The target is a pyridoxamine 5'-phosphate oxidase family protein from Methanosalsum natronophilum.

Target sequence: MKADLRYLFDTYSLAALATSDHDNRPYINLVTVAVTQDLKHILFSTNMFTQKYNNISNNPKVSLLLDSRKNSITDLYDAIAVTVIGTCTELGSDELPYFLEIYLNKNPELADFVHSKDNVLFKVEVEKYILVKNFKDVFELNMNVS

Starting antibody Fv, with heavy (HC) and light (LC) chains each numbered sequentially: VH: EVQLQQSGPELVQPGASVKISCKTSGYTFTSKFMHWVKQSHGKSLEWIGGIYPDNGDTSYKQSFKDKATLTVDKSSSTAYMELNSLTSEDSAVYYCATSGKGYWGQGTLVTVSA VL: DILLTQSPAILSVSPGERVSFSCRASQSVYNILHWFQQRINGSPRLLIEYADKLQSGIPSRFSGSGSGTDFTLTINSVESEDIADYYCQQGLQFPLTFGSGTKLEIK

Predicted structure:
Amino acid sequence: MKADLRYLFDTYSLAALATSDHDNRPYINLVTVAVTQDLKHILFSTNMFTQKYNNISNNPKVSLLLDSRKNSITDLYDAIAVTVIGTCTELGSDELPYFLEIYLNKNPELADFVHSKDNVLFKVEVEKYILVKNFKDVFELNMNVS
Amino acid sequence: EVQLQQSGPELVQPGASVKISCKTSGYTFTSKFMHWVKQSHGKSLEWIGGIYPDNGDTSYKQSFKDKATLTVDKSSSTAYMELNSLTSEDSAVYYCATSGKGYWGQGTLVTVSA
Amino acid sequence: DILLTQSPAILSVSPGERVSFSCRASQSVYNILHWFQQRINGSPRLLIEYADKLQSGIPSRFSGSGSGTDFTLTINSVESEDIADYYCQQGLQFPLTFGSGTKLEIK
Repeated sequence: MKADLRYLFDTYSLAALATSDHDNRPYINLVTVAVTQDLKHILFSTNMFTQKYNNISNNPKVSLLLDSRKNSITDLYDAIAVTVIGTCTELGSDELPYFLEIYLNKNPELADFVHSKDNVLFKVEVEKYILVKNFKDVFELNMNVS
Repeated sequence: EVQLQQSGPELVQPGASVKISCKTSGYTFTSKFMHWVKQSHGKSLEWIGGIYPDNGDTSYKQSFKDKATLTVDKSSSTAYMELNSLTSEDSAVYYCATSGKGYWGQGTLVTVSA
Repeated sequence: DILLTQSPAILSVSPGERVSFSCRASQSVYNILHWFQQRINGSPRLLIEYADKLQSGIPSRFSGSGSGTDFTLTINSVESEDIADYYCQQGLQFPLTFGSGTKLEIK
């Protein structure tokens, strides 16, 4: 299971982020992500003037989806996908260099975006991974079990 | 209320080791990076290194990699710094600090005397 | 390593005067520069985070400005309790670095 998670996060950077508004209405959008080596945190940057920022500010519980689909007929059998369940938190100022290095090592082209005045870097504290492969095989990894 | 309480002053001989503690309360210990800073008398602040208590990952300034060892005890919410092979150049006040709200310990004076 | 140069080393002013502290970085740190106060025998105290974000409990006479490489801390009307050393610190990358400090004296 961990090997498949590392494959997905090493190979793909774009994830669907799910947030909810004040009325519990789901909102889905794309973010560019990086994962920490221990799989405990997922990092993404966003602009403060977006719906997802407002949603996270009111409700930090989020989900992410990352997958290997190629928009081809073989995706039904060959694609693997992971759902991430977690809680978003803002980075503290002194921990920023630690997580920023992880994010930019994976996504070096985003340095100017991350440092733009109105952009913030979030960490998702991962509670659970749900991996689906081979069409129907489901695996779970709980990060909060110790 | 966030508090960082450091162990008391140390008077030690050259070549000895010392272990400074930083006991924390008032925040989630594992969620914040812990930093250690040296201040020699009349001089500026110098970052030694830091530790992320969640996973134990450390980062050190190059000049301190062989001098300092950072550890944590999650069960007591306490961070530690061990300084080895002490010389008179290691005589200083040492601070722990967390990045959360800019909180600092009261400092621990280490005096290395012949 | 990112070098932070503070100037001047000593500021000597009368109570009620406006004073400014300078910090220059050897490379851009964007807005990721923080200011600390250290009174005699005290621990450093965070005044300003991210160049211009005044911390809770810090008097409004303190303010910060700048971005990139040039940063300024300002006290718009100095009080006797402001006698201290003042440090800038960059939080962009490890190793974290501090400026050499500016000592504020009251005439």

All structures and binding outcomes here are computed predictions rather than measurements.

In the first trial, LC Lys53Arg is predicted to leave the stability of the complex essentially unchanged. Neither lysine nor arginine at this CDR-L2 position holds a steady contact with the target, so one positive side chain replaces another to little effect. The starting design remains the running best.

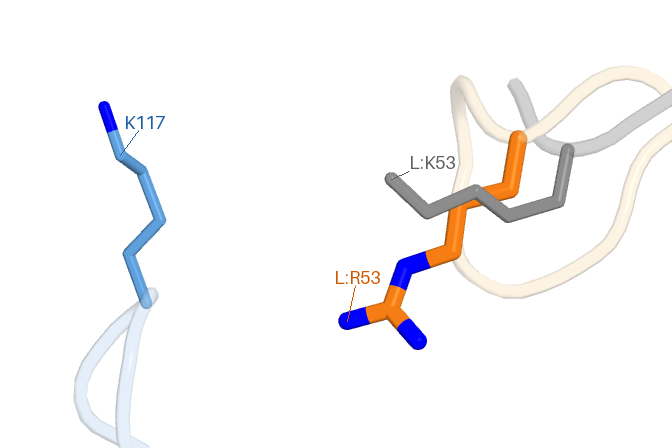
LC Lys53Arg is shown near target Lys117, with the old side chain in gray, the new in orange and the target in blue. The close-ups each come from a single predicted structure, whose polar contacts are dashed; the text counts only contacts that most of the models share.

Against the running best, LC Phe94Val is predicted to give a poorer binder. The phenylalanine, in CDR-L3, rests against target Pro97 and Tyr98, whereas valine only grazes the proline. A small branched side chain probably cannot cover these two rings as a broad aromatic face does, and phenylalanine stays.

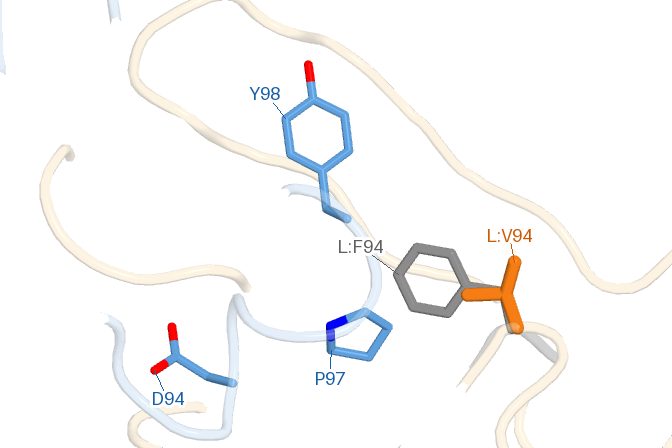
LC Phe94Val is shown with target Asp94, Pro97 and Tyr98.

The LC Ile32Met variant is expected to perform worse than the running best. Isoleucine in CDR-L1 packs against target Leu96, and methionine keeps that contact while also reaching target His115. The contacts do not explain the decline, though ordering a more flexible side chain may carry a cost. The substitution is dropped.

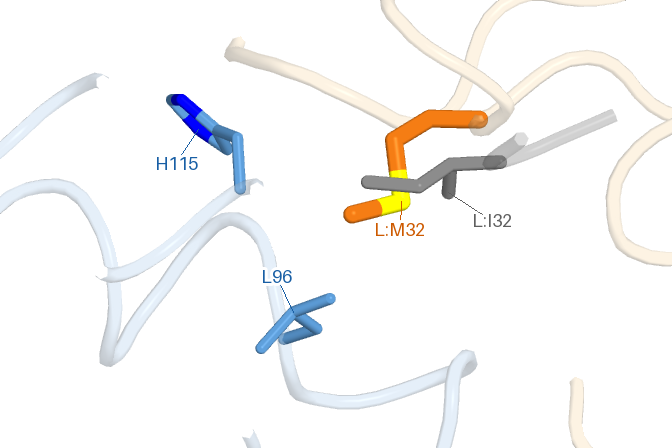
LC Ile32Met is shown with target Leu96 and His115.

LC Gly91Ser is predicted to stabilize the complex. Glycine at this CDR-L3 position only brushes target Leu96 and Pro97, while serine forms a hydrogen bond to the backbone of target Ser93. A small hydroxyl side chain seems well suited to the start of this helix, where backbone groups can lack partners. This variant becomes the running best.

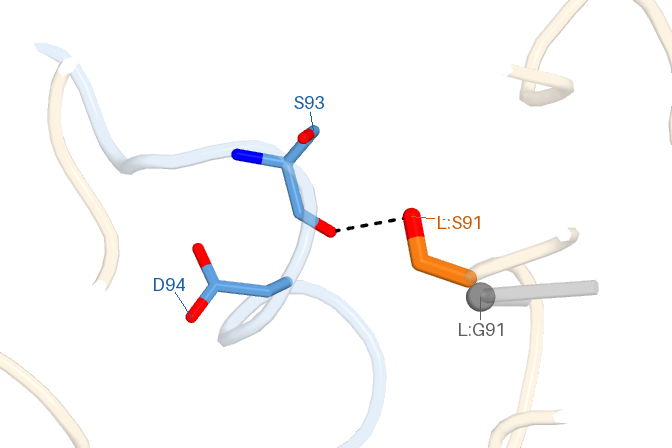
LC Gly91Ser is shown with target Ser93 and Asp94.

HC Asp57Ser + LC Tyr50Leu is predicted to make a far poorer binder. In CDR-H2, serine still lies against target Tyr98 but lacks the aspartate's hydrogen bond to it. In CDR-L2, the tyrosine's packing against target Ser93 and Leu96 dwindles to a faint contact between leucine and Ser93. Either loss could be responsible, and neither substitution is kept.

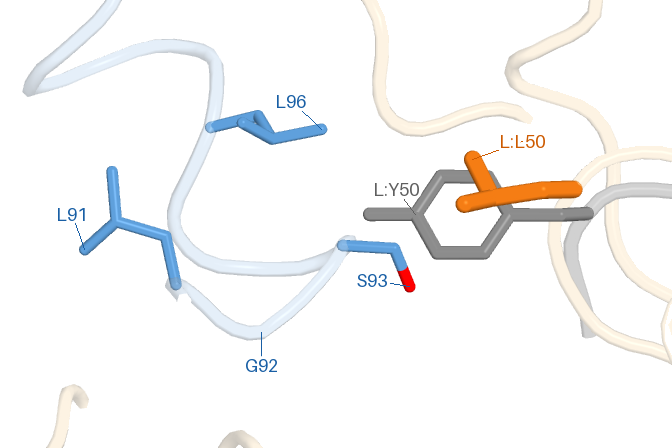
LC Tyr50Leu is shown with target Leu91, Gly92, Ser93 and Leu96.

The LC Tyr30Ser variant performs worse than the running best in the prediction. The CDR-L1 tyrosine lies against target His115, whereas serine hydrogen-bonds to that residue's backbone. Elsewhere, HC Asp54 gains packing against target Lys40, and HC Ser99 a hydrogen bond to target Glu95. These gains apparently fail to replace the aromatic surface, so tyrosine is retained.

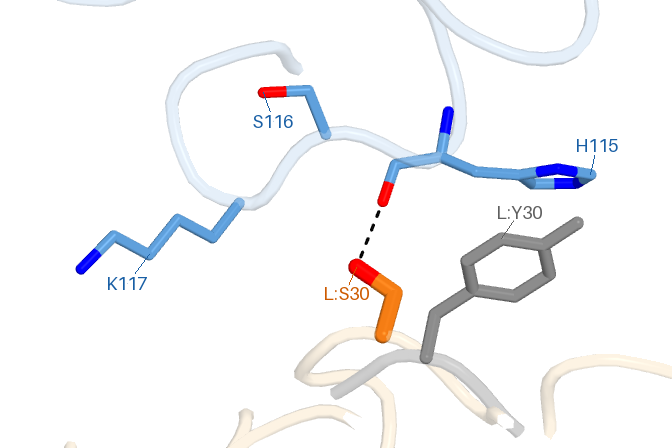
LC Tyr30Ser is shown with target His115, Ser116 and Lys117.

The computed outcome of HC Ser31Thr + HC Asp57Gly is a less stable complex. Threonine in CDR-H1 preserves the backbone hydrogen bond to target Lys123, but glycine gives up both hydrogen bonding and packing with target Tyr98. HC Asp54 again gains packing against target Lys40. The loss at Tyr98 is the likelier cause, although the paired change cannot establish this, and both substitutions are discarded.

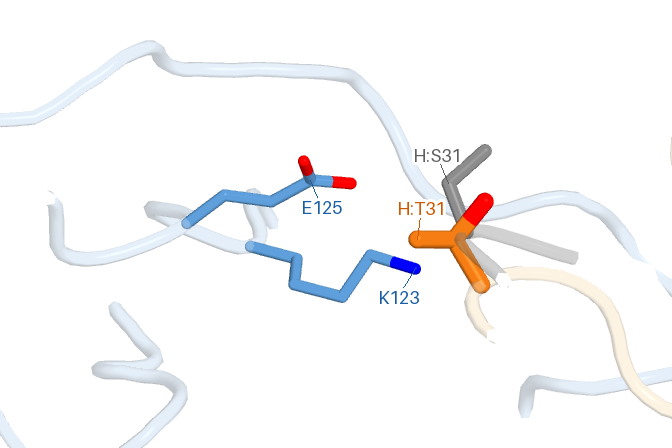
HC Ser31Thr is shown with target Lys123 and Glu125.

Relative to the running best, HC Asn55Thr is predicted to weaken the binder. The CDR-H2 asparagine hydrogen-bonds to target Tyr98, while threonine only skims target Asp38 and Tyr98. Threonine carries its polar group closer to the backbone and probably cannot reach as the amide does. Asparagine stays.

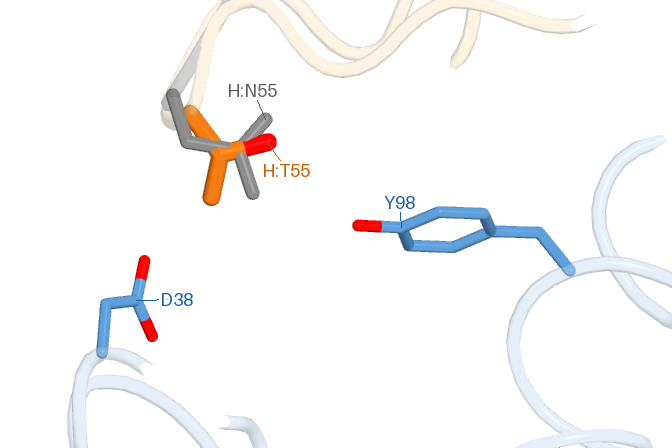
HC Asn55Thr is shown with target Asp38 and Tyr98.

The LC Ser91Trp variant is expected to fare worse than the running best. Tryptophan trades the hydrogen bond to the target Ser93 backbone for packing against target Ser93, Asp94 and Pro97. LC Leu96 also settles against target Pro97, but HC His35 loses its packing with target Asp94. The bulky indole may crowd a site better served by a small polar group, and serine is kept.

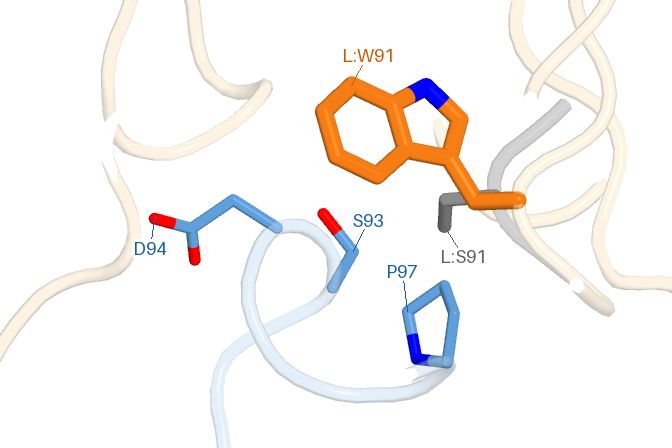
LC Ser91Trp is shown with target Ser93, Asp94 and Pro97.

LC Leu92Val stabilizes the modelled complex. The CDR-L3 leucine lightly touches target Pro97, Leu100 and His115, and valine keeps only the faint contacts with Pro97 and His115. These local contacts do not explain the gain. HC Ser99, however, acquires a hydrogen bond to target Glu95, so the smaller residue may let the antibody sit differently. Valine joins LC Ser91 in the running best.

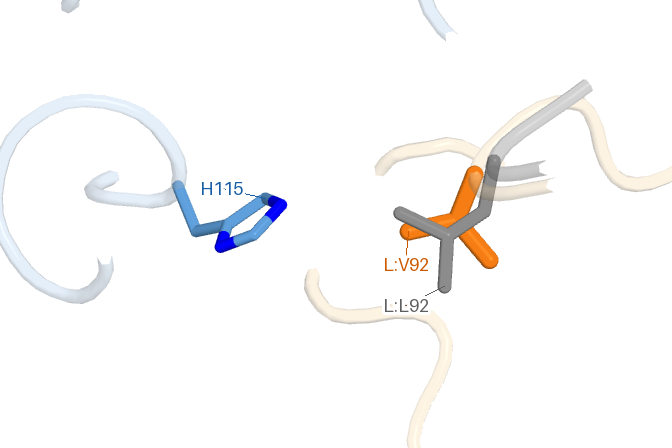
LC Leu92Val is shown with target His115.

Against this running best, LC Val92Glu is predicted to yield a poorer binder. Glutamate makes the same marginal contacts with target Pro97 and His115, leaving no clear structural explanation. One possibility is the cost of partly shielding a charge from water without giving it a partner. Valine is retained.

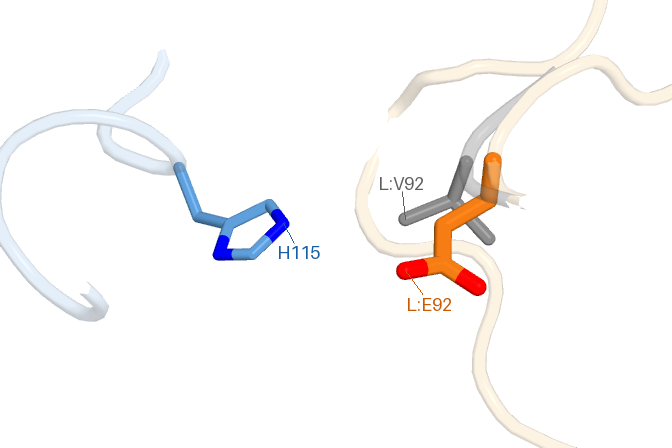
LC Val92Glu is shown with target His115.

The HC Tyr52Phe + HC Gly100Ala variant is computed to perform on par with the running best. Phenylalanine in CDR-H2 preserves packing against target His41, Tyr98 and Phe99 but, lacking the hydroxyl, loses the hydrogen bond to target Lys123. Alanine in CDR-H3 loses glycine's light contacts with target Gly92 and Asp94. Meanwhile, target Glu95 exchanges its hydrogen bond with HC Ser99 for a salt bridge with HC Lys32. These changes may offset one another, and the pair is not carried forward.

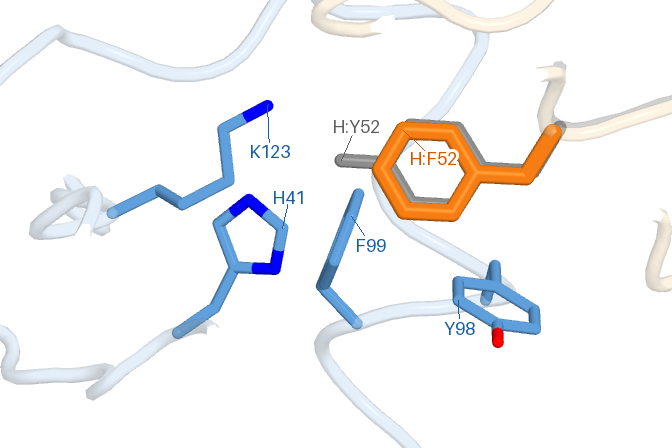
HC Tyr52Phe is shown with target His41, Tyr98, Phe99 and Lys123.

The predicted outcome of LC His34Thr + LC Lys53Arg is a more stable complex. Threonine in CDR-L1, like histidine, only grazes target Ser93. Where lysine merely brushed target Met48, arginine packs against it and forms a salt bridge with target Glu90. Framework residue LC Glu49 gains a hydrogen bond to the target Ser93 backbone, although LC Asp52 now lies near the like charge of target Asp118. Arginine alone made no clear difference in the starting design, so its new contacts may depend on the smaller residue at LC 34 or on the intervening CDR-L3 changes. Both substitutions enter the running best.

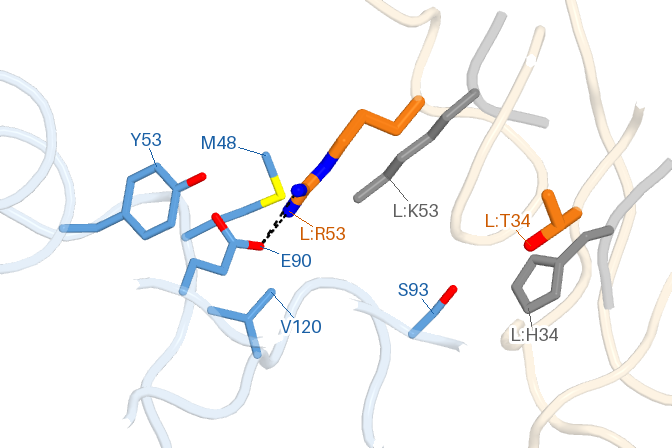
LC His34Thr + LC Lys53Arg is shown with target Met48, Tyr53, Glu90, Ser93 and Val120.

LC Phe94Trp is predicted to leave the binder about as good as the running best. Tryptophan covers target Pro97 and Tyr98 just as phenylalanine does. Together with the valine result, this suggests that an aromatic face matters here but that enlarging it adds little. Phenylalanine remains.

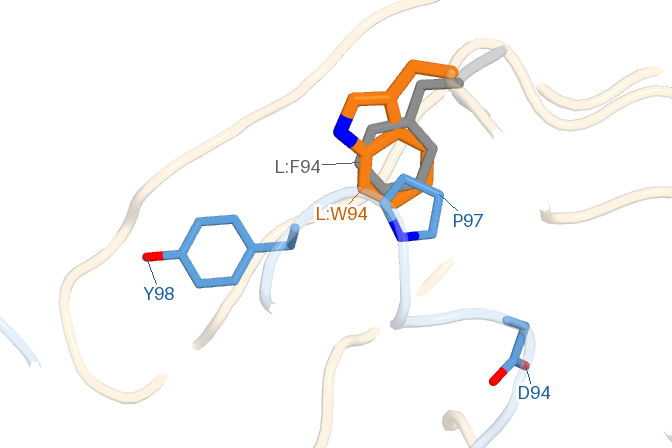
LC Phe94Trp is shown with target Asp94, Pro97 and Tyr98.

The LC Ser91Gly variant is expected to perform worse than the running best. The reversion removes the hydrogen bond to the target Ser93 backbone and the packing against target Asp94, leaving glancing contacts with target Ser93, Leu96 and Pro97. HC Ser99 switches its hydrogen bond from target Glu95 to Asp94, LC Thr34 bonds to target Ser93, LC Leu96 packs against target Asp94, and LC Asp52 is no longer close to target Asp118. These adjustments apparently do not compensate, and serine stays.

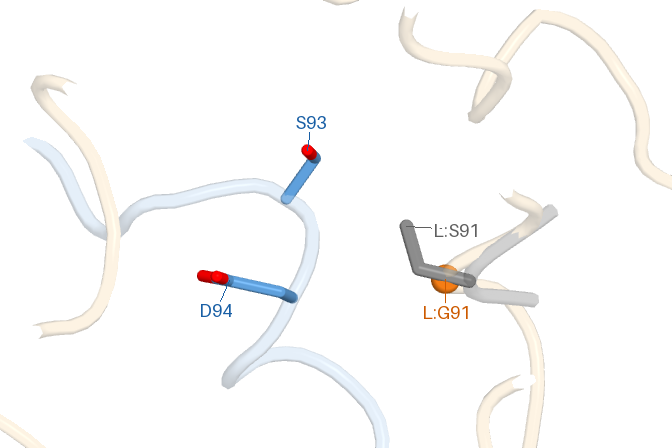
LC Ser91Gly is shown with target Ser93 and Asp94.

HC Thr98Ala leaves the predicted stability of the complex about the same. Either residue at this CDR-H3 position makes only slight contact with target Asp94, and neighbouring HC Ser99 shifts its hydrogen bond from target Glu95 to Asp94. The threonine side chain seems to contribute little, and the running best is unchanged.

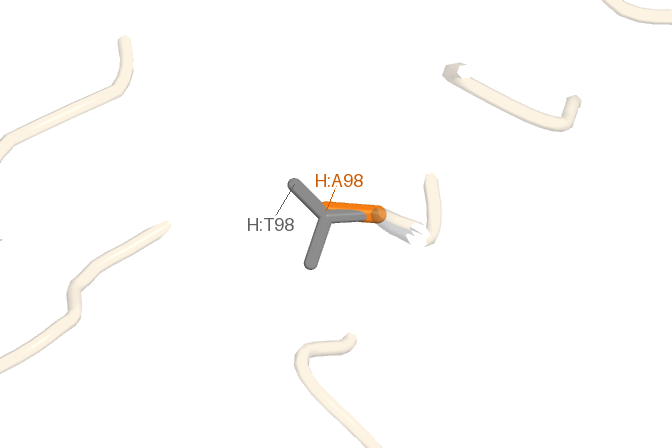
HC Thr98Ala is shown with no target residue close enough to be drawn.

Against the running best, LC Leu96Ser is predicted to give a far poorer binder. This CDR-L3 leucine only lightly touches target Asp94 and Pro97, and serine holds no steady contact. LC Ser91 also loses its hydrogen bond to the target Ser93 backbone. New hydrogen bonds join LC Thr34 to target Ser93 and LC Tyr50 to the target Leu91 backbone, while HC Ser99 moves from target Glu95 to Asp94. So large a decline suggests that leucine supports the loop where the two variable domains meet, helping to position LC Ser91. The substitution is rejected.

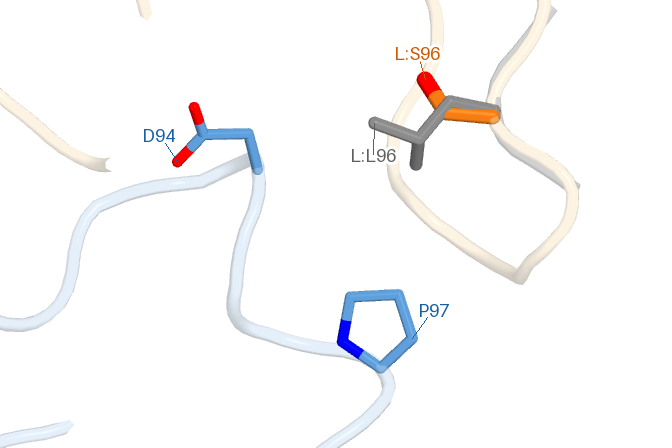
LC Leu96Ser is shown with target Asp94 and Pro97.

The best design overall carries LC His34Thr + LC Lys53Arg + LC Gly91Ser + LC Leu92Val, with the HC unchanged. It is predicted to bind far better than the starting design, and its interface is modelled with confidence.

Final sequence: VH: EVQLQQSGPELVQPGASVKISCKTSGYTFTSKFMHWVKQSHGKSLEWIGGIYPDNGDTSYKQSFKDKATLTVDKSSSTAYMELNSLTSEDSAVYYCATSGKGYWGQGTLVTVSA VL: DILLTQSPAILSVSPGERVSFSCRASQSVYNILTWFQQRINGSPRLLIEYADRLQSGIPSRFSGSGSGTDFTLTINSVESEDIADYYCQQSVQFPLTFGSGTKLEIK

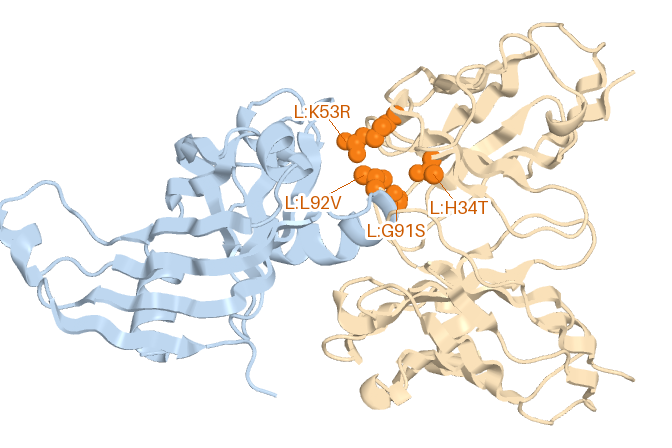
The whole final complex is shown with the target in pale blue, the binder in pale orange and the side chains that differ from the start as orange spheres.

The predictions favor a binder that surrounds the target helix from Ser93 to Phe99 with aromatic packing and well-placed hydrogen bonds. HC Phe33, HC Tyr52, LC Tyr50 and LC Phe94 supply the rings, and tryptophan serves about equally well at LC 94. HC Asn55 and HC Asp57 provide polar groups long enough to bond with target Tyr98. At the start of the helix, a small hydroxyl at LC 91 is preferred to either glycine or tryptophan, and it works alongside LC Glu49 at target Ser93 and HC His35, Ser99 and Gly100 at target Asp94 and Glu95.

Around this core, the predictions favor tyrosine at LC 30 against target His115, isoleucine at LC 32 against target Leu96, compact and uncharged valine at LC 92, and hydrophobic leucine at LC 96. Salt bridges link HC Asp54 to target Lys40, LC Asp52 to target Lys117 and LC Arg53 to target Glu90, although the arginine is part of an improvement only when paired with LC Thr34. The changes to avoid are replacing contacting rings with smaller nonaromatic residues, shortening the partners of target Tyr98, placing glutamate at LC 92, and treating a residue such as LC Leu96 as dispensable because it scarcely touches the target.